# Fitting a minibinder to ZapA

This site on the cell division protein ZapA from Secundilactobacillus posed a mixed chemical problem. A binder had to cover helical leucines, an isoleucine and a phenylalanine while accommodating the amides and acids beside them. All structures and outcomes here were computed, and none was measured in an experiment.

Target sequence: MDNAKEPQPARRRFKAVIDGQSYTIVGNHSQAHMQAVTELMNKQLAQLKKLAPDMSKEEASILLAFNAISDQLEKTEAYDQLKKQDDNETSSTES

Starting minibinder, 91 residues: PSNEEVAEKLEAFLKELKFDEDYIDEAVREFRESGLEPLEFGEKLLRKRKDDDKGRLFALGALLFIFAVFDPQFANGAIAYAQVLAEEANQ

Co-folded model of the target and the binder:
Amino acid sequence: MDNAKEPQPARRRFKAVIDGQSYTIVGNHSQAHMQAVTELMNKQLAQLKKLAPDMSKEEASILLAFNAISDQLEKTEAYDQLKKQDDNETSSTES
Amino acid sequence: PSNEEVAEKLEAFLKELKFDEDYIDEAVREFRESGLEPLEFGEKLLRKRKDDDKGRLFALGALLFIFAVFDPQFANGAIAYAQVLAEEANQ
């Protein structure tokens, strides 16, 4: 859905605790969105610390980034396949 | 999977990515002799190579493969990151 004419959210300050450290993040996203992102990051960091405690914060963060981008690409591919199925079904029913 | 099964797969993976054969041979021998669980060995290897730039790239790559075997949640990211580490180690 194009949101080109929708007003941009005002710049917001979101206070986050990530891996036990406090940050102030400035951006255009809602509080609910930023809270969900922060909670997921903390959940995944906690799981990595349990499984590989000698991995540095930098290394763990890069692993999270690879996972997030890989998941994003998989979901984009799945969406494209569902869109092709919907297009094909629409064409079949028009005859 | 058994520790020997992991050792064989680890060796094959690291060779496929073209990590240094001397690092691979030493690590696989150490793993087989250690009697340690795979994740425990991967952590030990990472600590051993902490101050060796090429050694740390290798150790992290090995740990990431072991990670991918035992935790599907991170497997795709771990394999991708290991490939990047191998390319960096060979520059």

Each trial mutated the current lead, initially this starting design, and was compared with it. Residues belong to the binder unless marked as ZapA's or the target's.

## The central helix and the acidic loop

Trial 1 combined Gln73 to Lys with Tyr81 to Phe and scored below the start. Gln73 had hydrogen-bonded to ZapA's Gln47 and Asn67, while Tyr81 lay against its Ile62, Leu63 and Phe66. The variant could not be placed reliably, so its contacts offered no explanation.

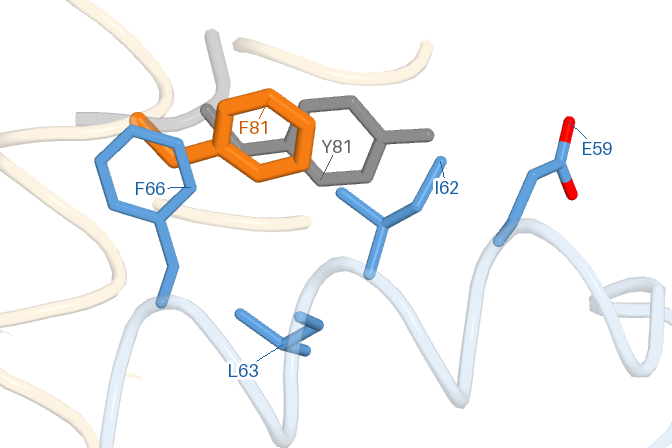
Tyr81 to Phe near target Glu59, Ile62, Leu63 and Phe66, with the old side chain gray, the new one orange and target residues blue. In every panel, a dashed line is a polar contact in that particular model; a bond that most other predictions lack is treated as absent in the text.

Trial 2, Glu43 to Asn with Ala80 to Leu, was a large predicted gain and became the current lead. Glu43 had placed negative charge beside ZapA's Asp54, whereas neutral Asn43 hydrogen-bonded to the target's Leu51 backbone. Leu80 met target Phe66 with a larger side chain. Reduced repulsion, fuller packing or both may have helped.

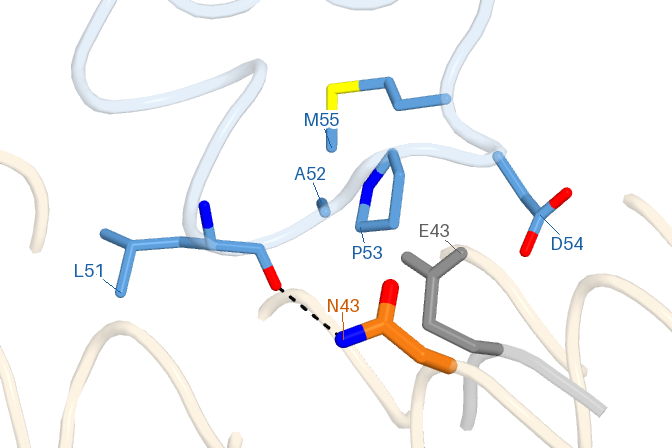
Glu43 to Asn beside target residues Leu51 through Met55.

In trial 3, Arg47 to Asp gave a poorer predicted binder. A salt bridge with ZapA's Asp54 gave way to two neighboring acids, whose repulsion probably contributed to the loss.

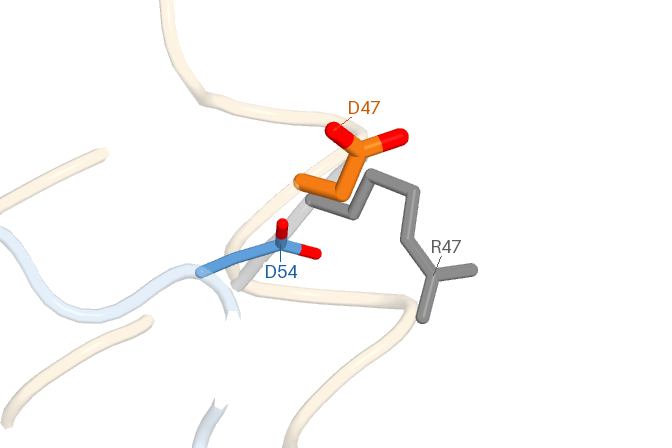
Arg47 to Asp beside target Asp54.

Trial 4 paired Gly77 to Leu with Tyr81 to Phe and scored far below the current lead, with no dependable bound structure. Gly77's backbone had hydrogen-bonded to ZapA's Asn67. Such a close approach may leave no room for leucine, though that mutation was not tested alone.

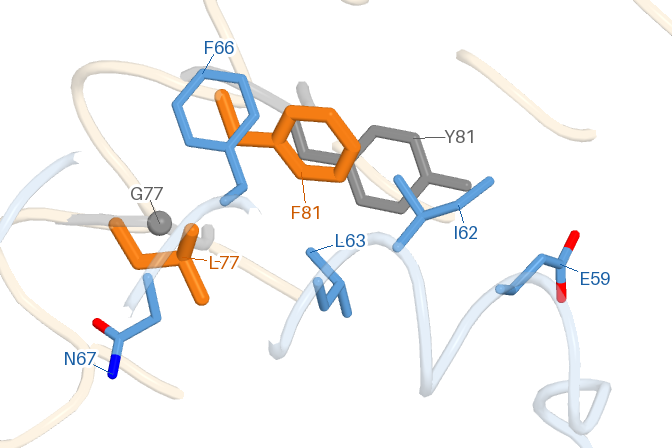
Gly77 to Leu and Tyr81 to Phe near target Leu63, Phe66 and Asn67.

## Aromatic contacts along helix 5

Trial 5, Val84 to Phe, was expected to help and was carried forward. Both side chains touched ZapA's Phe66, but the aromatic ring plausibly covered it more fully. Elsewhere, Asn43 gained contact with target Ala52.

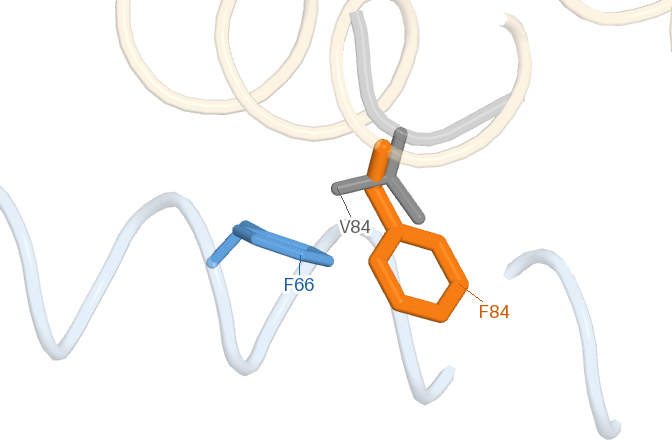
Val84 to Phe beside target Phe66.

Trial 6, Phe74 to Arg with Gly77 to Asn, brought a large predicted loss and no trustworthy placement. Phe74 had rested against ZapA's Gln44, Leu48 and Leu64. Charge among those leucines, or extra bulk near target Asn67, could have disrupted the fit.

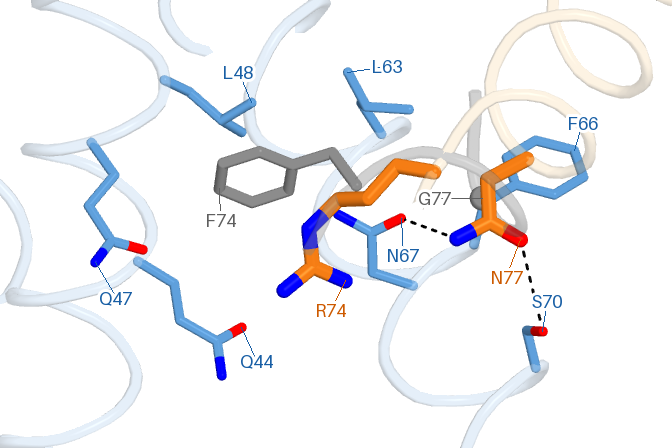
Phe74 to Arg and Gly77 to Asn near target Gln44, Leu48 and Asn67.

## Around ZapA's Asp54 and Met55

In trial 7, Arg47 to Leu with Tyr81 to Gln scored below the current lead. Leu47 still touched ZapA's Asp54 but could not form the salt bridge. Gln81 kept tyrosine's hydrophobic neighbors and hydrogen-bonded to the target's Glu59 backbone, while Leu46 and Leu60 lost contact with target Met55. The new bond apparently did not compensate.

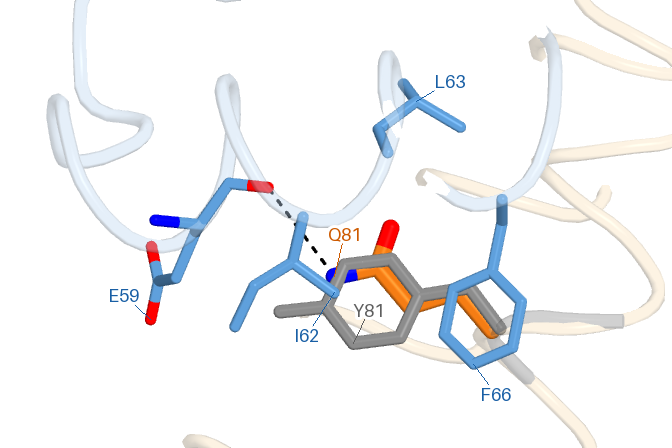
Tyr81 to Gln among target Glu59, Ile62, Leu63 and Phe66.

Trial 8 joined Leu46 to Val with Arg47 to Gln, making a poorer predicted binder. The shorter Val46 no longer reached ZapA's Met55, and neutral Gln47 touched target Asp54 without a salt bridge. Either loss could have mattered.

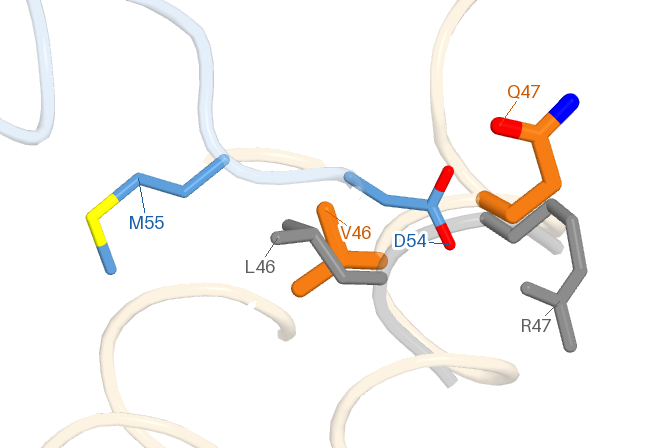
Leu46 to Val and Arg47 to Gln beside target Asp54 and Met55.

## The surface around ZapA's Leu63 and Phe66

Trial 9, the binder's Leu63 to Ile with Ala78 to Leu, was expected to hurt greatly. Position 63 only grazed ZapA's Ala52 and Met55 in either form. Leu78 pressed against the target's Leu63, which alanine had scarcely reached, and Leu60 lost contact with target Met55. The added bulk may have shifted the binder.

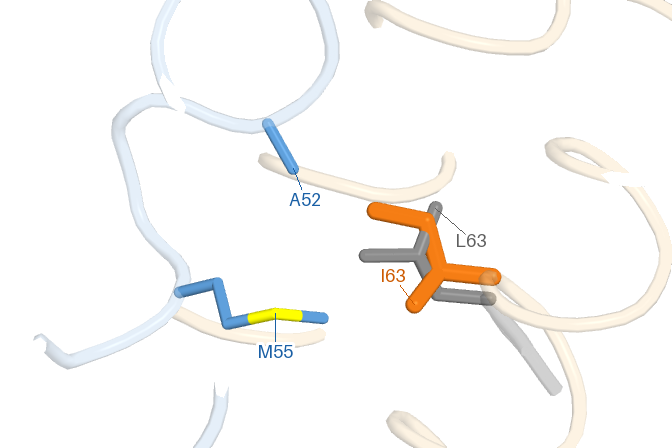
Binder Leu63 to Ile near target Ala52 and Met55.

Trial 10, Gln73 to Pro with Leu80 to Trp, was a predicted loss. Pro73 kept the backbone hydrogen bond to ZapA's Asn67 but lost the bond to its Gln47. Trp80 reached target Leu73 as well as Phe66. The missing bond, proline's rigidity or tryptophan's size may have outweighed that extra reach.

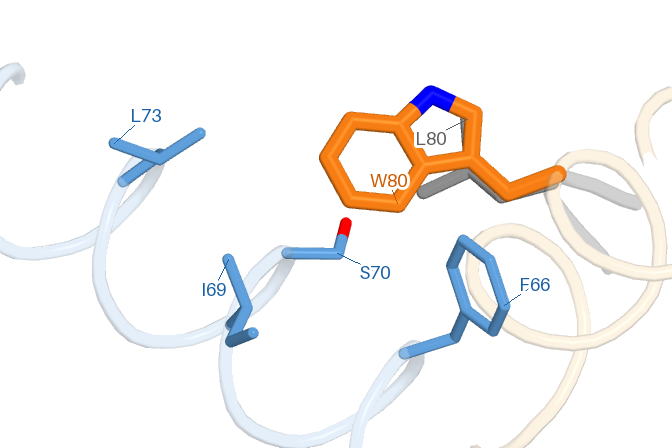
Leu80 to Trp near target Phe66, Ile69, Ser70 and Leu73.

In trial 11, Tyr81 to Ile with Phe84 to Asn scored far below the current lead. Ile81 retained tyrosine's hydrophobic partners, but Asn84 hardly reached ZapA's Phe66. Arg56, Leu60 and Phe74 also lost contacts, suggesting that removing both rings disturbed the wider interface.

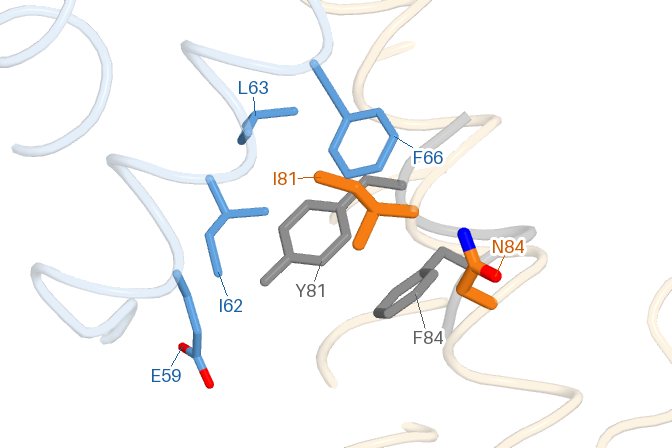
Tyr81 to Ile and Phe84 to Asn near target Ile62, Leu63 and Phe66.

## Beside ZapA's Leu51

Trial 12, Phe67 to Ile with Asp71 to Ala, produced a better predicted binder, which became the current lead. Ile67 gave up phenylalanine's packing against ZapA's Leu48, Leu51 and Leu63, and Gln73 lost its bond to target Gln47. However, Ala71 and Phe74 settled against target Leu51, and Asn43 hydrogen-bonded to the target's Asp54 backbone. Smaller side chains may have let neighboring residues fit better.

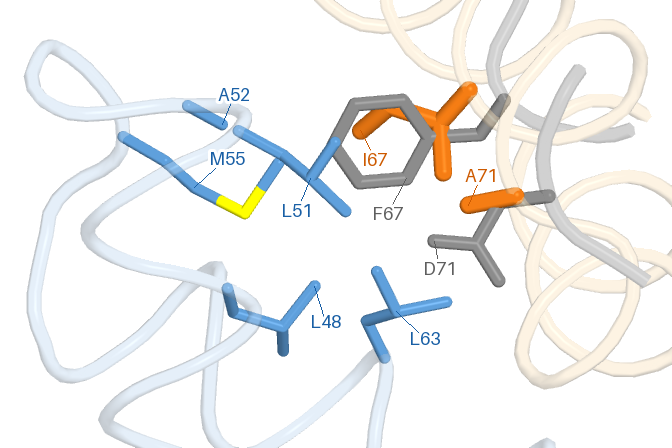
Phe67 to Ile and Asp71 to Ala near target Leu48, Leu51, Met55 and Leu63.

Trial 13, Arg47 to Lys with Ala71 to Asp, scored about level with the current lead and was not kept. Lys47 touched ZapA's Asp54 without a salt bridge, and Asp71 still met target Leu51. Gln73 regained its bond to target Gln47 as Asn43 lost loop contacts. Positive charge may therefore suffice at 47, and alanine may be dispensable at 71, although opposing effects could have cancelled.

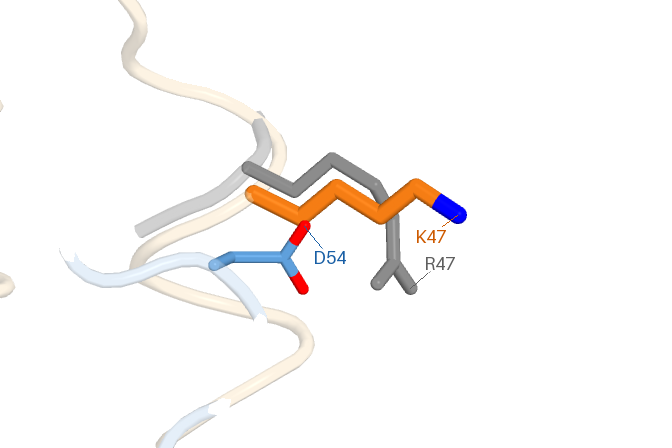
Arg47 to Lys beside target Asp54.

## Helix 5 and its partners on helix 3

In trial 14, Leu80 to Val with Tyr81 to Met was expected to hurt. Both positions kept their target partners, so local contacts did not explain the result. Farther away, Asn43 lost its hold on ZapA's Asp54 and Leu46 parted from target Met55, perhaps reflecting a shifted fit.

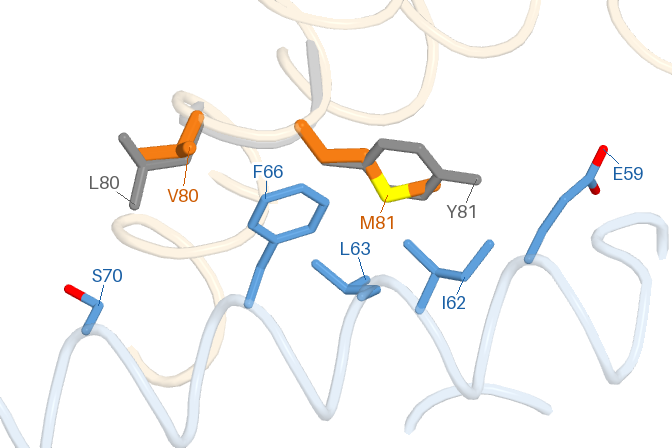
Leu80 to Val and Tyr81 to Met near target Ile62, Leu63 and Phe66.

Trial 15, Asn76 to Tyr with Leu80 to Val, scored below the current lead. Tyr76 leaned on ZapA's Glu74 where asparagine had made a hydrogen bond, and Val80 still touched target Phe66. Losing the polar bond or shrinking the hydrophobic side chain could account for this.

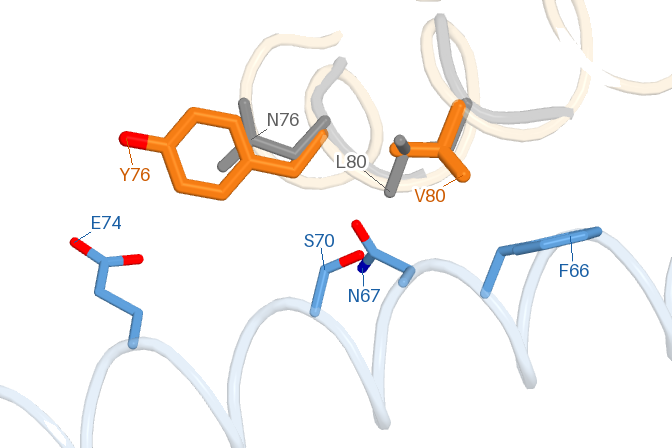
Asn76 to Tyr and Leu80 to Val near target Phe66, Ser70 and Glu74.

Trial 16 combined Asn43 to His with Tyr81 to Gln for a predicted loss. His43 kept the bond to ZapA's Leu51 backbone, but neither it nor Arg56 bonded to the target's Asp54 backbone any longer. Gln81 added backbone bonds to target Glu59 and Leu63, which seemingly did not offset the other changes.

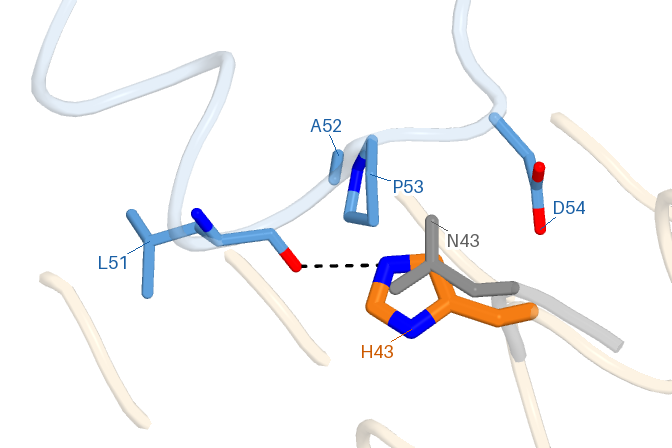
Asn43 to His beside target Leu51, Ala52, Pro53 and Asp54.

In trial 17, Leu39 to Trp with Phe74 to Thr yielded a poorer predicted binder. Position 39 only brushed ZapA's Leu51 before and after. Phe74 had covered target Gln47, Leu48, Leu51 and Leu64, whereas Thr74 rested on target Asn67. Uncovering the leucines seemed the likelier cause, though it was not isolated.

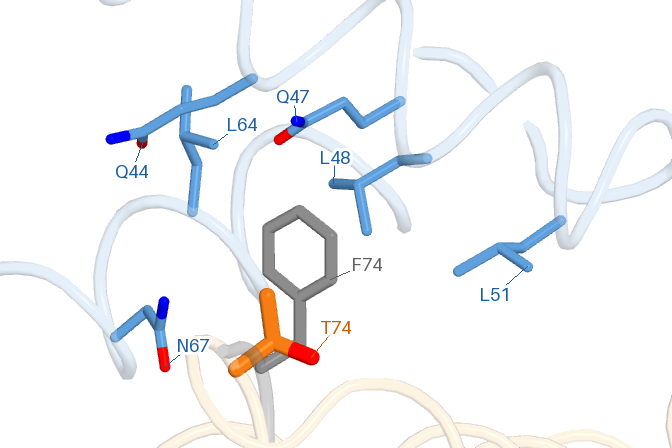
Phe74 to Thr among target Gln47, Leu48, Leu51, Leu64 and Asn67.

Trial 18, Ala78 to Glu, was a large predicted loss. Glutamate lay against ZapA's Leu63, which alanine had only skimmed, while Asn43 lost contact with target Asp54 and Phe74 with target Leu64. Burying charge is costly, but the leucine variant in trial 9 also fared badly, suggesting that size mattered too.

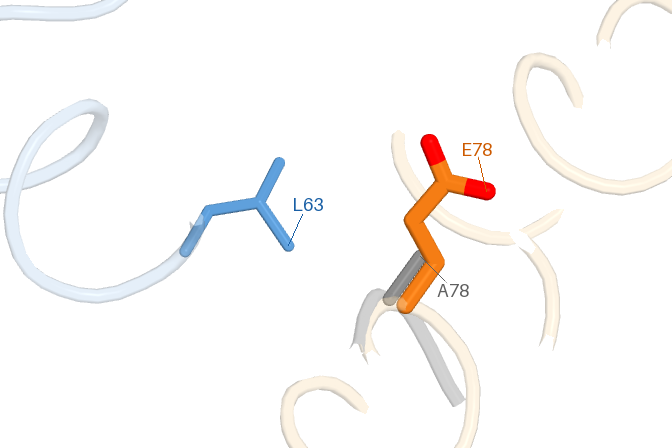
Ala78 to Glu beside target Leu63.

## The interface as a whole

The best design in the series came from trial 12 and scored far above the start. It carried Glu43 to Asn, Phe67 to Ile, Asp71 to Ala, Ala80 to Leu and Val84 to Phe.

Final sequence: PSNEEVAEKLEAFLKELKFDEDYIDEAVREFRESGLEPLEFGNKLLRKRKDDDKGRLFALGALLFIIAVFAPQFANGAILYAQFLAEEANQ

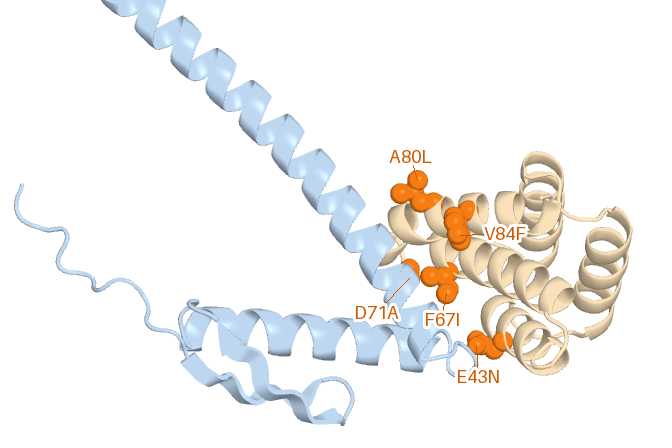
The final complex, with ZapA pale blue, the binder pale orange and side chains that differ from the start as orange spheres.

The predictions favored a hydrophobic face on helix 5, with Phe74 over ZapA's Leu48, Leu51 and Leu64, Tyr81 across its Ile62, Leu63 and Phe66, and Leu80 and Phe84 against that same Phe66. Between these large side chains they favored small Gly77 and Ala78, with polar Asn76 bonding to target Glu74. Every replacement of Tyr81 scored lower, although each came with another mutation.

At the acidic loop, they favored neutral, hydrogen-bonding Asn43, Leu46 reaching target Met55, and a positive side chain at 47 beside target Asp54. Arg56 paired with target Glu59 but was never varied. Only positions 47, 78 and 84 were tested alone, so the other preferences are less certain. Overall, the predictions favored avoiding acids beside ZapA's Asp54, bulk at 77 and 78, and polar replacements for the aromatic rings at 74, 81 and 84.